# Editing a helical minibinder against a restriction endonuclease

Target sequence: MAAFTDAVHDALADALAERLPGFDWTTEERVRRTPVDVAGETADRRVFVEVEMRRADPANNPVKLARYADAGDFDRPVFLVQAFSDYYALDTGGVSSKRANAEFVGALADDHVPGFAYRALDLPLAPPKHGEYAEEWRPAVDALADELVELV

Starting binder, 70 residues: QSSSTAELFRAFLKMFEEIDEKAEEEGSKDDASKALQALVKRLRKVFKDYSGGGSSSEEEEELEEEEEDQ

Predicted starting complex, target first:
Amino acid sequence: MAAFTDAVHDALADALAERLPGFDWTTEERVRRTPVDVAGETADRRVFVEVEMRRADPANNPVKLARYADAGDFDRPVFLVQAFSDYYALDTGGVSSKRANAEFVGALADDHVPGFAYRALDLPLAPPKHGEYAEEWRPAVDALADELVELV
Amino acid sequence: QSSSTAELFRAFLKMFEEIDEKAEEEGSKDDASKALQALVKRLRKVFKDYSGGGSSSEEEEELEEEEEDQ
Repeated sequence: MAAFTDAVHDALADALAERLPGFDWTTEERVRRTPVDVAGETADRRVFVEVEMRRADPANNPVKLARYADAGDFDRPVFLVQAFSDYYALDTGGVSSKRANAEFVGALADDHVPGFAYRALDLPLAPPKHGEYAEEWRPAVDALADELVELV
Repeated sequence: QSSSTAELFRAFLKMFEEIDEKAEEEGSKDDASKALQALVKRLRKVFKDYSGGGSSSEEEEELEEEEEDQ
């Protein structure tokens, strides 16, 4: 896992722990064999946050997590949030098909899988190239955490 | 629509789980990723056609054609 991606996950978990102290926040929590970037839970619910920097198939984790929910793997309702970097934003103002695919799957899972809810959010940063950190990435993480507070 | 939509979606989830498990056994994760992308694309087109809006396949298809891996 890249150092920048690790830093983003850690910073987001810290920002959420500060804002939502009633949740227990962790990074890289494993759901079956799938690590989830940031996970939080209370006695009543689980929240999973996936940070999508430039992955070619961002629908992957929504499909897997929706299947796990449908199979009865969770003992509480699950809320999945995907936060998409500017890699998925088009110059025309729309979103890439990669993001649209993920949102499509997430929306269907929200509608049809009991105990599973989904939202897509923005992570307003351009993902860096190898070994670099994005400019102004900490404010972007804080903004994402602020949005998450309003959703959960 | 919701009944057949739900059945189609659950079939899709199960189908991908089987593909993913086979790919893991064979060490071919790239194949599973490509299969997922293709299956979701087809599912989107089917749901577009099924919901009555599918003949208007405009910006999403163009955007997808313009997008290349970096």

The site on this restriction endonuclease was mostly helical. One stretch of the target supplied Ala59, Asn60, Val63, Lys64, Ala66, Arg67 and Asp70, and another supplied Ala100, Asn101, Phe104, Val105, Leu108, Ala109 and His112. Loop residues including Arg32, Arg33, Asp57 and Val113 completed the surface, which the binder faced mainly with its first two helices.

Every structure and binding effect described here was computed, not measured. All edits were to the binder, and each design was compared with the parent, meaning the best design up to that point.

## Design 1: F9Y

F9Y, in helix 1, was predicted to bind much more weakly. The parent's Phe9 lay against the target's Val105, Leu108 and Ala109, whereas the tyrosine version could not be placed reliably on the target. Tyrosine adds only a hydroxyl, so a reasonable inference is that this greasy patch had no room or no hydrogen-bonding partner for it. The edit was dropped.

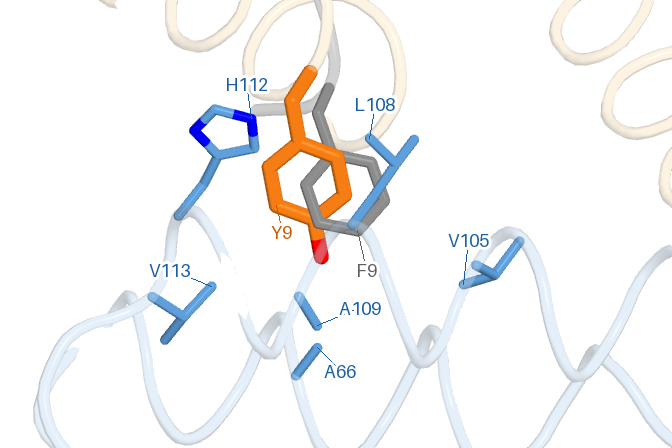
F9Y near target Val105, Leu108 and Ala109, with the old side chain gray, the new one orange and target residues blue. These views use one predicted model apiece and draw its polar contacts as dashes; only those that persist from model to model count as bonds in the text.

## Design 2: L13F

L13F, one turn along helix 1, was predicted to diminish binding. Leu13 had nestled among the target's Val63, Ala66 and Arg67. The variant gave no trustworthy arrangement to inspect, but a rigid ring may have been too bulky for a space that suited leucine. Leu13 stayed.

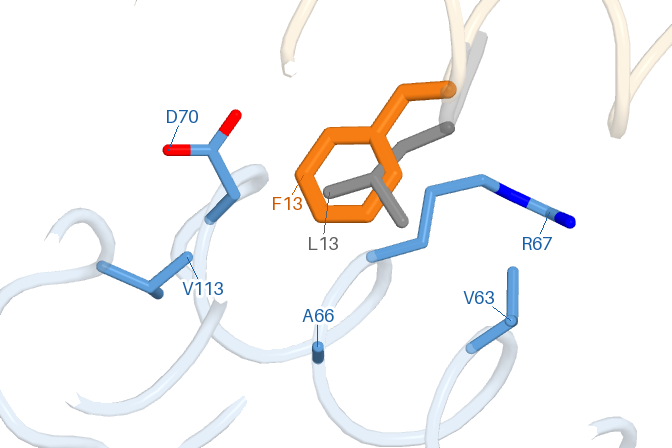
L13F with target Val63, Ala66 and Arg67.

## Design 3: D20A

With D20A, the modelled interface deteriorated. Asp20 in helix 1 had formed a salt bridge with the target's Lys64, which a methyl group cannot do. The variant's placement was uncertain, but losing that charge pair is the simplest explanation. The aspartate was retained.

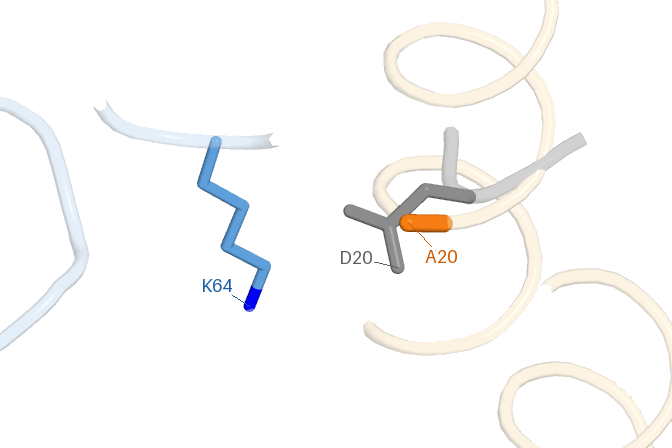
D20A beside target Lys64.

## Design 4: E17W and V40N

E17W in helix 1 and V40N in helix 2 were together predicted to be severely damaging. Glu17 had paired with the target's Arg32 and Arg67, while Val40 had rested on its Asn101 and Val105. Tryptophan removed the negative charge, and asparagine put a polar amide in place of a hydrophobic contact. Either could have hurt, and no dependable model of the complex emerged. Neither was kept.

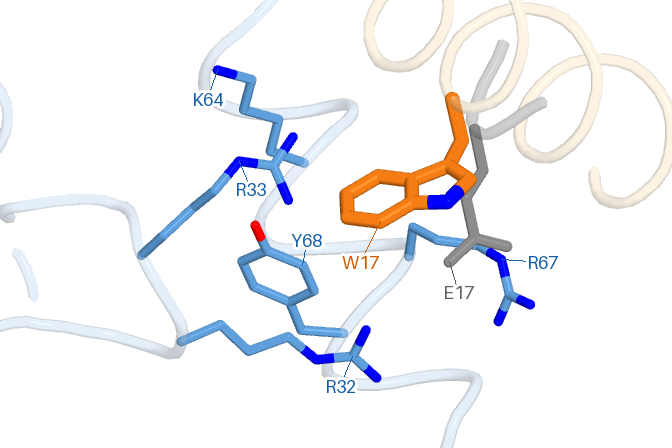
E17W with target Arg32, Arg33, Lys64 and Arg67.

## Design 5: E64S

E64S, in the binder's tail loop, was predicted to be tolerated, with no real gain. Glu64 had only grazed the target's Ser97, and the serine found no lasting partner, so there was probably little to lose. The starting binder remained the parent.

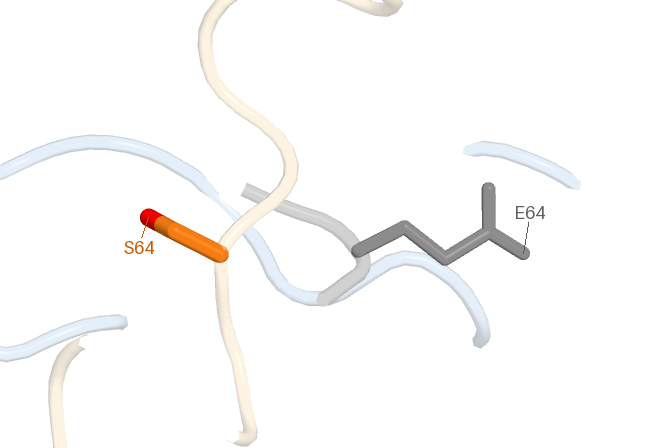
E64S, with the old binder overlaid on the new pose and no target residue close enough to show.

## Design 6: D31R

D31R, in helix 2, was predicted to bind more tightly. Neither aspartate nor arginine held a persistent contact with the target, although the binder settled in a different position. The charge reversal may have acted indirectly, but the contacts did not explain the gain. This became the parent.

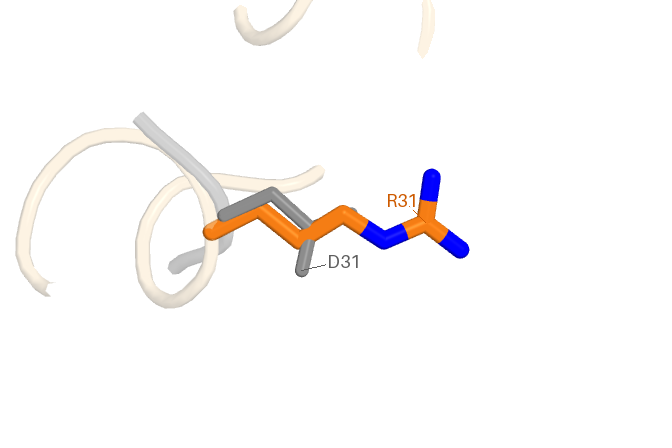
D31R, with no target residue within drawing range.

## Design 7: A6T and L36E

A6T in helix 1, combined with L36E in helix 2, was predicted to destabilize the complex. Thr6 kept alanine's contact with the target's His112 and added a hydrogen bond to it. Leu36 had leaned on the target's Ala59 and Asn60; Glu36 hydrogen-bonded to Asn60 but brought a negative charge close to the target's Asp57.

Elsewhere, binder Asp20 gained a salt bridge to target Arg67, while binder Phe9 lost target Val105 and binder Leu13 lost Val63 and Ala66. Charge repulsion and poorer packing plausibly outweighed the new polar bonds, though this design alone could not separate the edits. The pair was discarded.

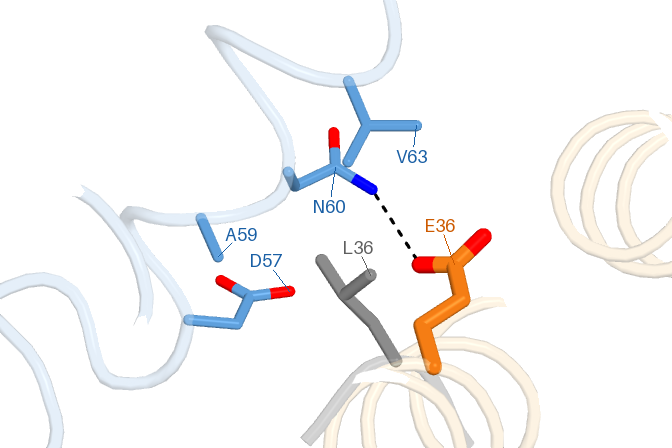
L36E among target Asp57, Ala59, Asn60 and Val63.

## Design 8: K41R

K41R, in helix 2, left predicted binding essentially unchanged. Lys41 had only brushed the target's Asn101, and Arg41 made no consistent contact. The binder moved, but swapping one positive side chain for another at this margin seemed to matter little. The parent stood.

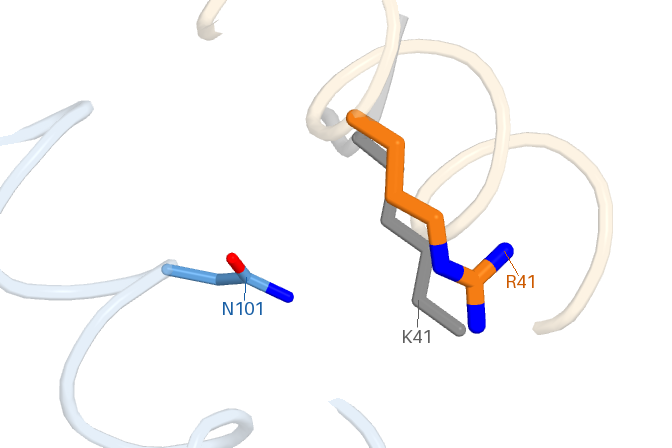
K41R near target Asn101.

## Design 9: F9G and E59I

For F9G in helix 1 with E59I in helix 3, the modelled interface deteriorated sharply. The complex could not be modelled with confidence. Glycine removed the ring that had covered the target's Val105, Leu108 and Ala109, and it also tends to loosen helices. Binder Glu59 had merely skimmed target Leu90, making F9G the likelier cause, although it was not tested alone. Both edits were dropped.

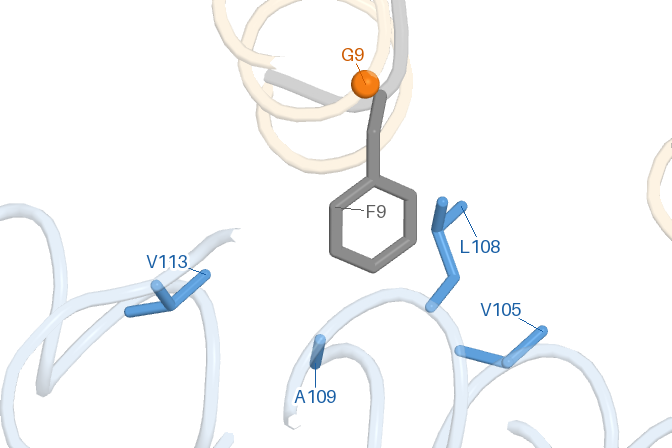
F9G with target Val105, Leu108, Ala109 and Val113.

## Design 10: A6T

A6T on its own was predicted to be advantageous. Threonine again sat against the target's His112 and offered the hydrogen bond that alanine could not. The binder shifted: its Phe9 exchanged target Val105 for His112, its Leu36 and Leu39 reached Val63, and its Ser33 and Gln37 let go of Asp57.

The hydroxyl probably helped by giving the histidine a polar partner without sacrificing packing. Since Design 7 differed from this one only by L36E, the comparison also identified glutamate as the liability there. A6T joined D31R in the parent.

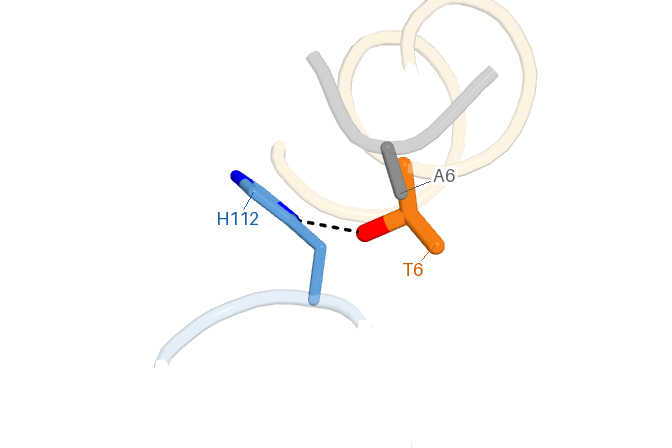
A6T against target His112.

## Design 11: E21Y and R44M

E21Y in helix 1 plus R44M in helix 2 was predicted to bind more weakly. Glu21 had formed a salt bridge with the target's Arg32, whereas Tyr21 lay against its Arg33. Met44 preserved arginine's contact with target Phe104 but could not keep the hydrogen bond to Asn101.

The binder also shifted, gaining some contacts and losing others. Both edits gave up a polar interaction, which may explain the decline, but their shares were unresolved. Neither was carried forward.

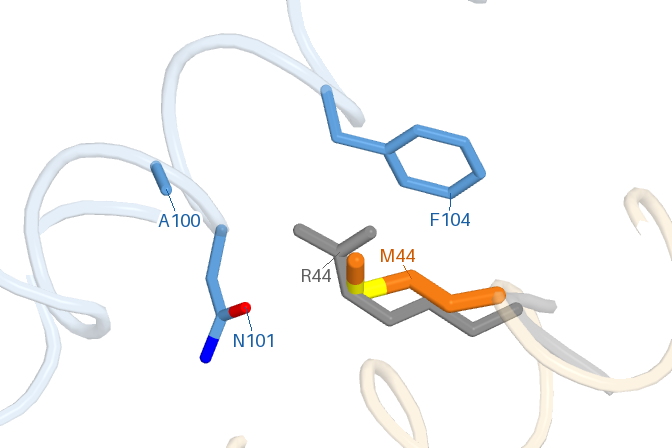
R44M with target Ala100, Asn101 and Phe104.

## Design 12: F9L

F9L, in helix 1, was predicted to be damaging. In this parent, Phe9 spanned the target's Leu108, Ala109, His112 and Val113; leucine reached only Leu108 and Ala109. The shifted binder regained contact with target Asp57, but that did not compensate. Together with the tyrosine and glycine designs, this suggested that the patch favored a large, entirely nonpolar ring. Phe9 stayed.

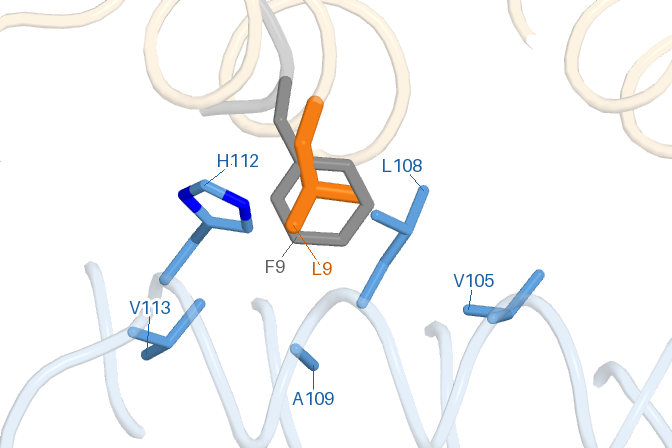
F9L with target Val105, Leu108, Ala109, His112 and Val113.

## Design 13: S51N

S51N, in helix 2, made no appreciable difference to predicted binding. Neither small polar residue engaged the target steadily. Contacts elsewhere were reshuffled, with binder Phe12 gaining target Val63 and binder Leu39 losing it, for example, to no net benefit. The edit was not adopted.

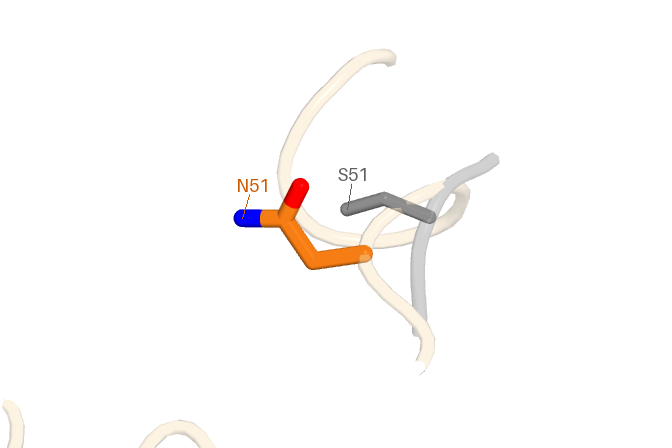
S51N, with no target residue near enough to appear.

## Design 14: E61A and E66D

E61A in helix 3 and E66D in the tail loop were predicted to be tolerated, leaving the design level with its parent. Ala61 lost glutamate's faint contact with target Leu90, and Asp66 picked up a faint one with target Ser97. Although the binder moved, these acidic positions appeared peripheral. The parent was unchanged.

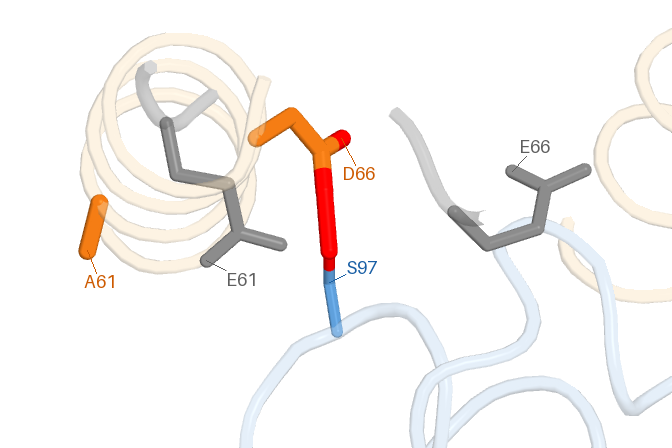
E66D and E61A with target Ser97, the old binder overlaid on the new pose.

## Design 15: K34R and Y50L

K34R and Y50L, both in helix 2, were predicted to boost binding. Neither position made sustained contact with the target before or after. Elsewhere, binder Phe9 traded target His112 for Val105, binder Phe12 gained Val63, and binder Ser33 recovered its hydrogen bond to Asp57, while binder Leu36 lost Asp57 and Val63.

Arginine and leucine both suit helices, so an effect on the binder's own structure is possible, but the contacts gave no clear explanation. Both edits entered the parent.

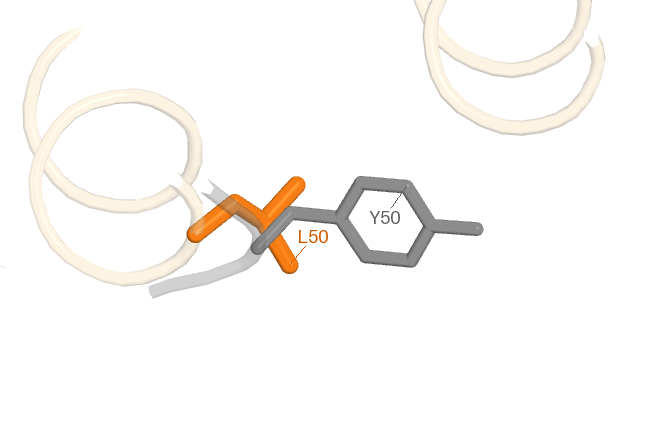
Y50L, with no target residue close enough to draw.

## Design 16: V40I and E59G

V40I in helix 2 with E59G in helix 3 was predicted to stabilize the complex. Ile40 kept valine's contacts with the target's Asn101 and Val105 and extended to Phe104. Binder position 59 had no regular target partner in either form. Binder Phe9 regained target His112 and binder Phe12 reached Val105, while binder Gln37 lost Asp57 and binder Phe47 lost Phe104.

Isoleucine's extra carbon plausibly filled the hydrophobic surface better, though a contribution from E59G could not be excluded. Both were kept.

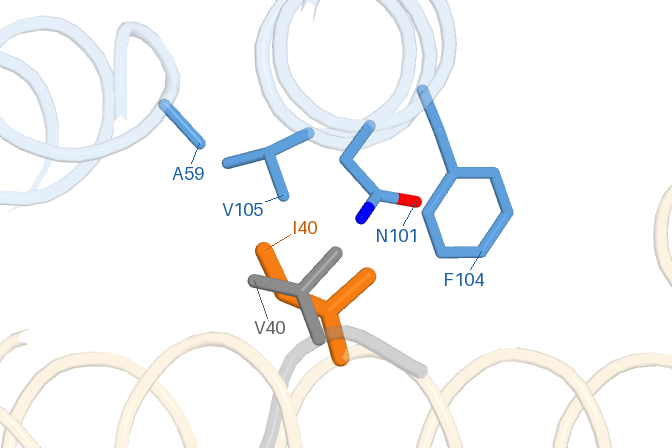
V40I with target Asn101, Phe104 and Val105.

## The resulting binder

Design 16 was the best overall, carrying A6T, D31R, K34R, V40I, Y50L and E59G. It was predicted to bind far more tightly than the starting binder, with a confidently modelled interface.

Final sequence: QSSSTTELFRAFLKMFEEIDEKAEEEGSKDRASRALQALIKRLRKVFKDLSGGGSSSEGEEELEEEEEDQ

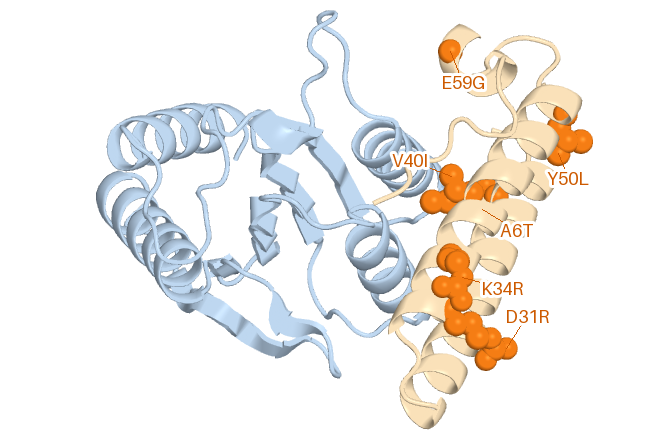
The final complex, with the target pale blue, the binder pale orange and side chains that differ from the start as orange spheres.

## What this target wants

The predictions favored a hydrophobic center shared by two binder helices. Phe9 covered the target's Val105, Leu108, Ala109, His112 and Val113, and Leu13 fitted against its Val63, Ala66 and Arg67. Helix 2 contributed Leu36 at target Ala59 and Asn60, and Ile40 at target Asn101, Phe104 and Val105. Binder Phe12, Phe16, Leu43 and Phe47 completed this surface but were never varied.

Around that center, the models favored matched polar partners: binder Thr6 for target His112, binder Asp20 for Lys64, and, on the evidence of paired edits only, binder Glu17 for Arg32 and Arg67 and binder Arg44 for Asn101. Arg31 and the Arg34/Leu50 pair helped predicted binding without steady target contact, so they offer no clear rule.

The predictions argued against shrinking Phe9 or adding a hydroxyl to it, enlarging Leu13 to phenylalanine, removing the charge of Asp20, and placing an acid at binder position 36, next to the target's Asp57.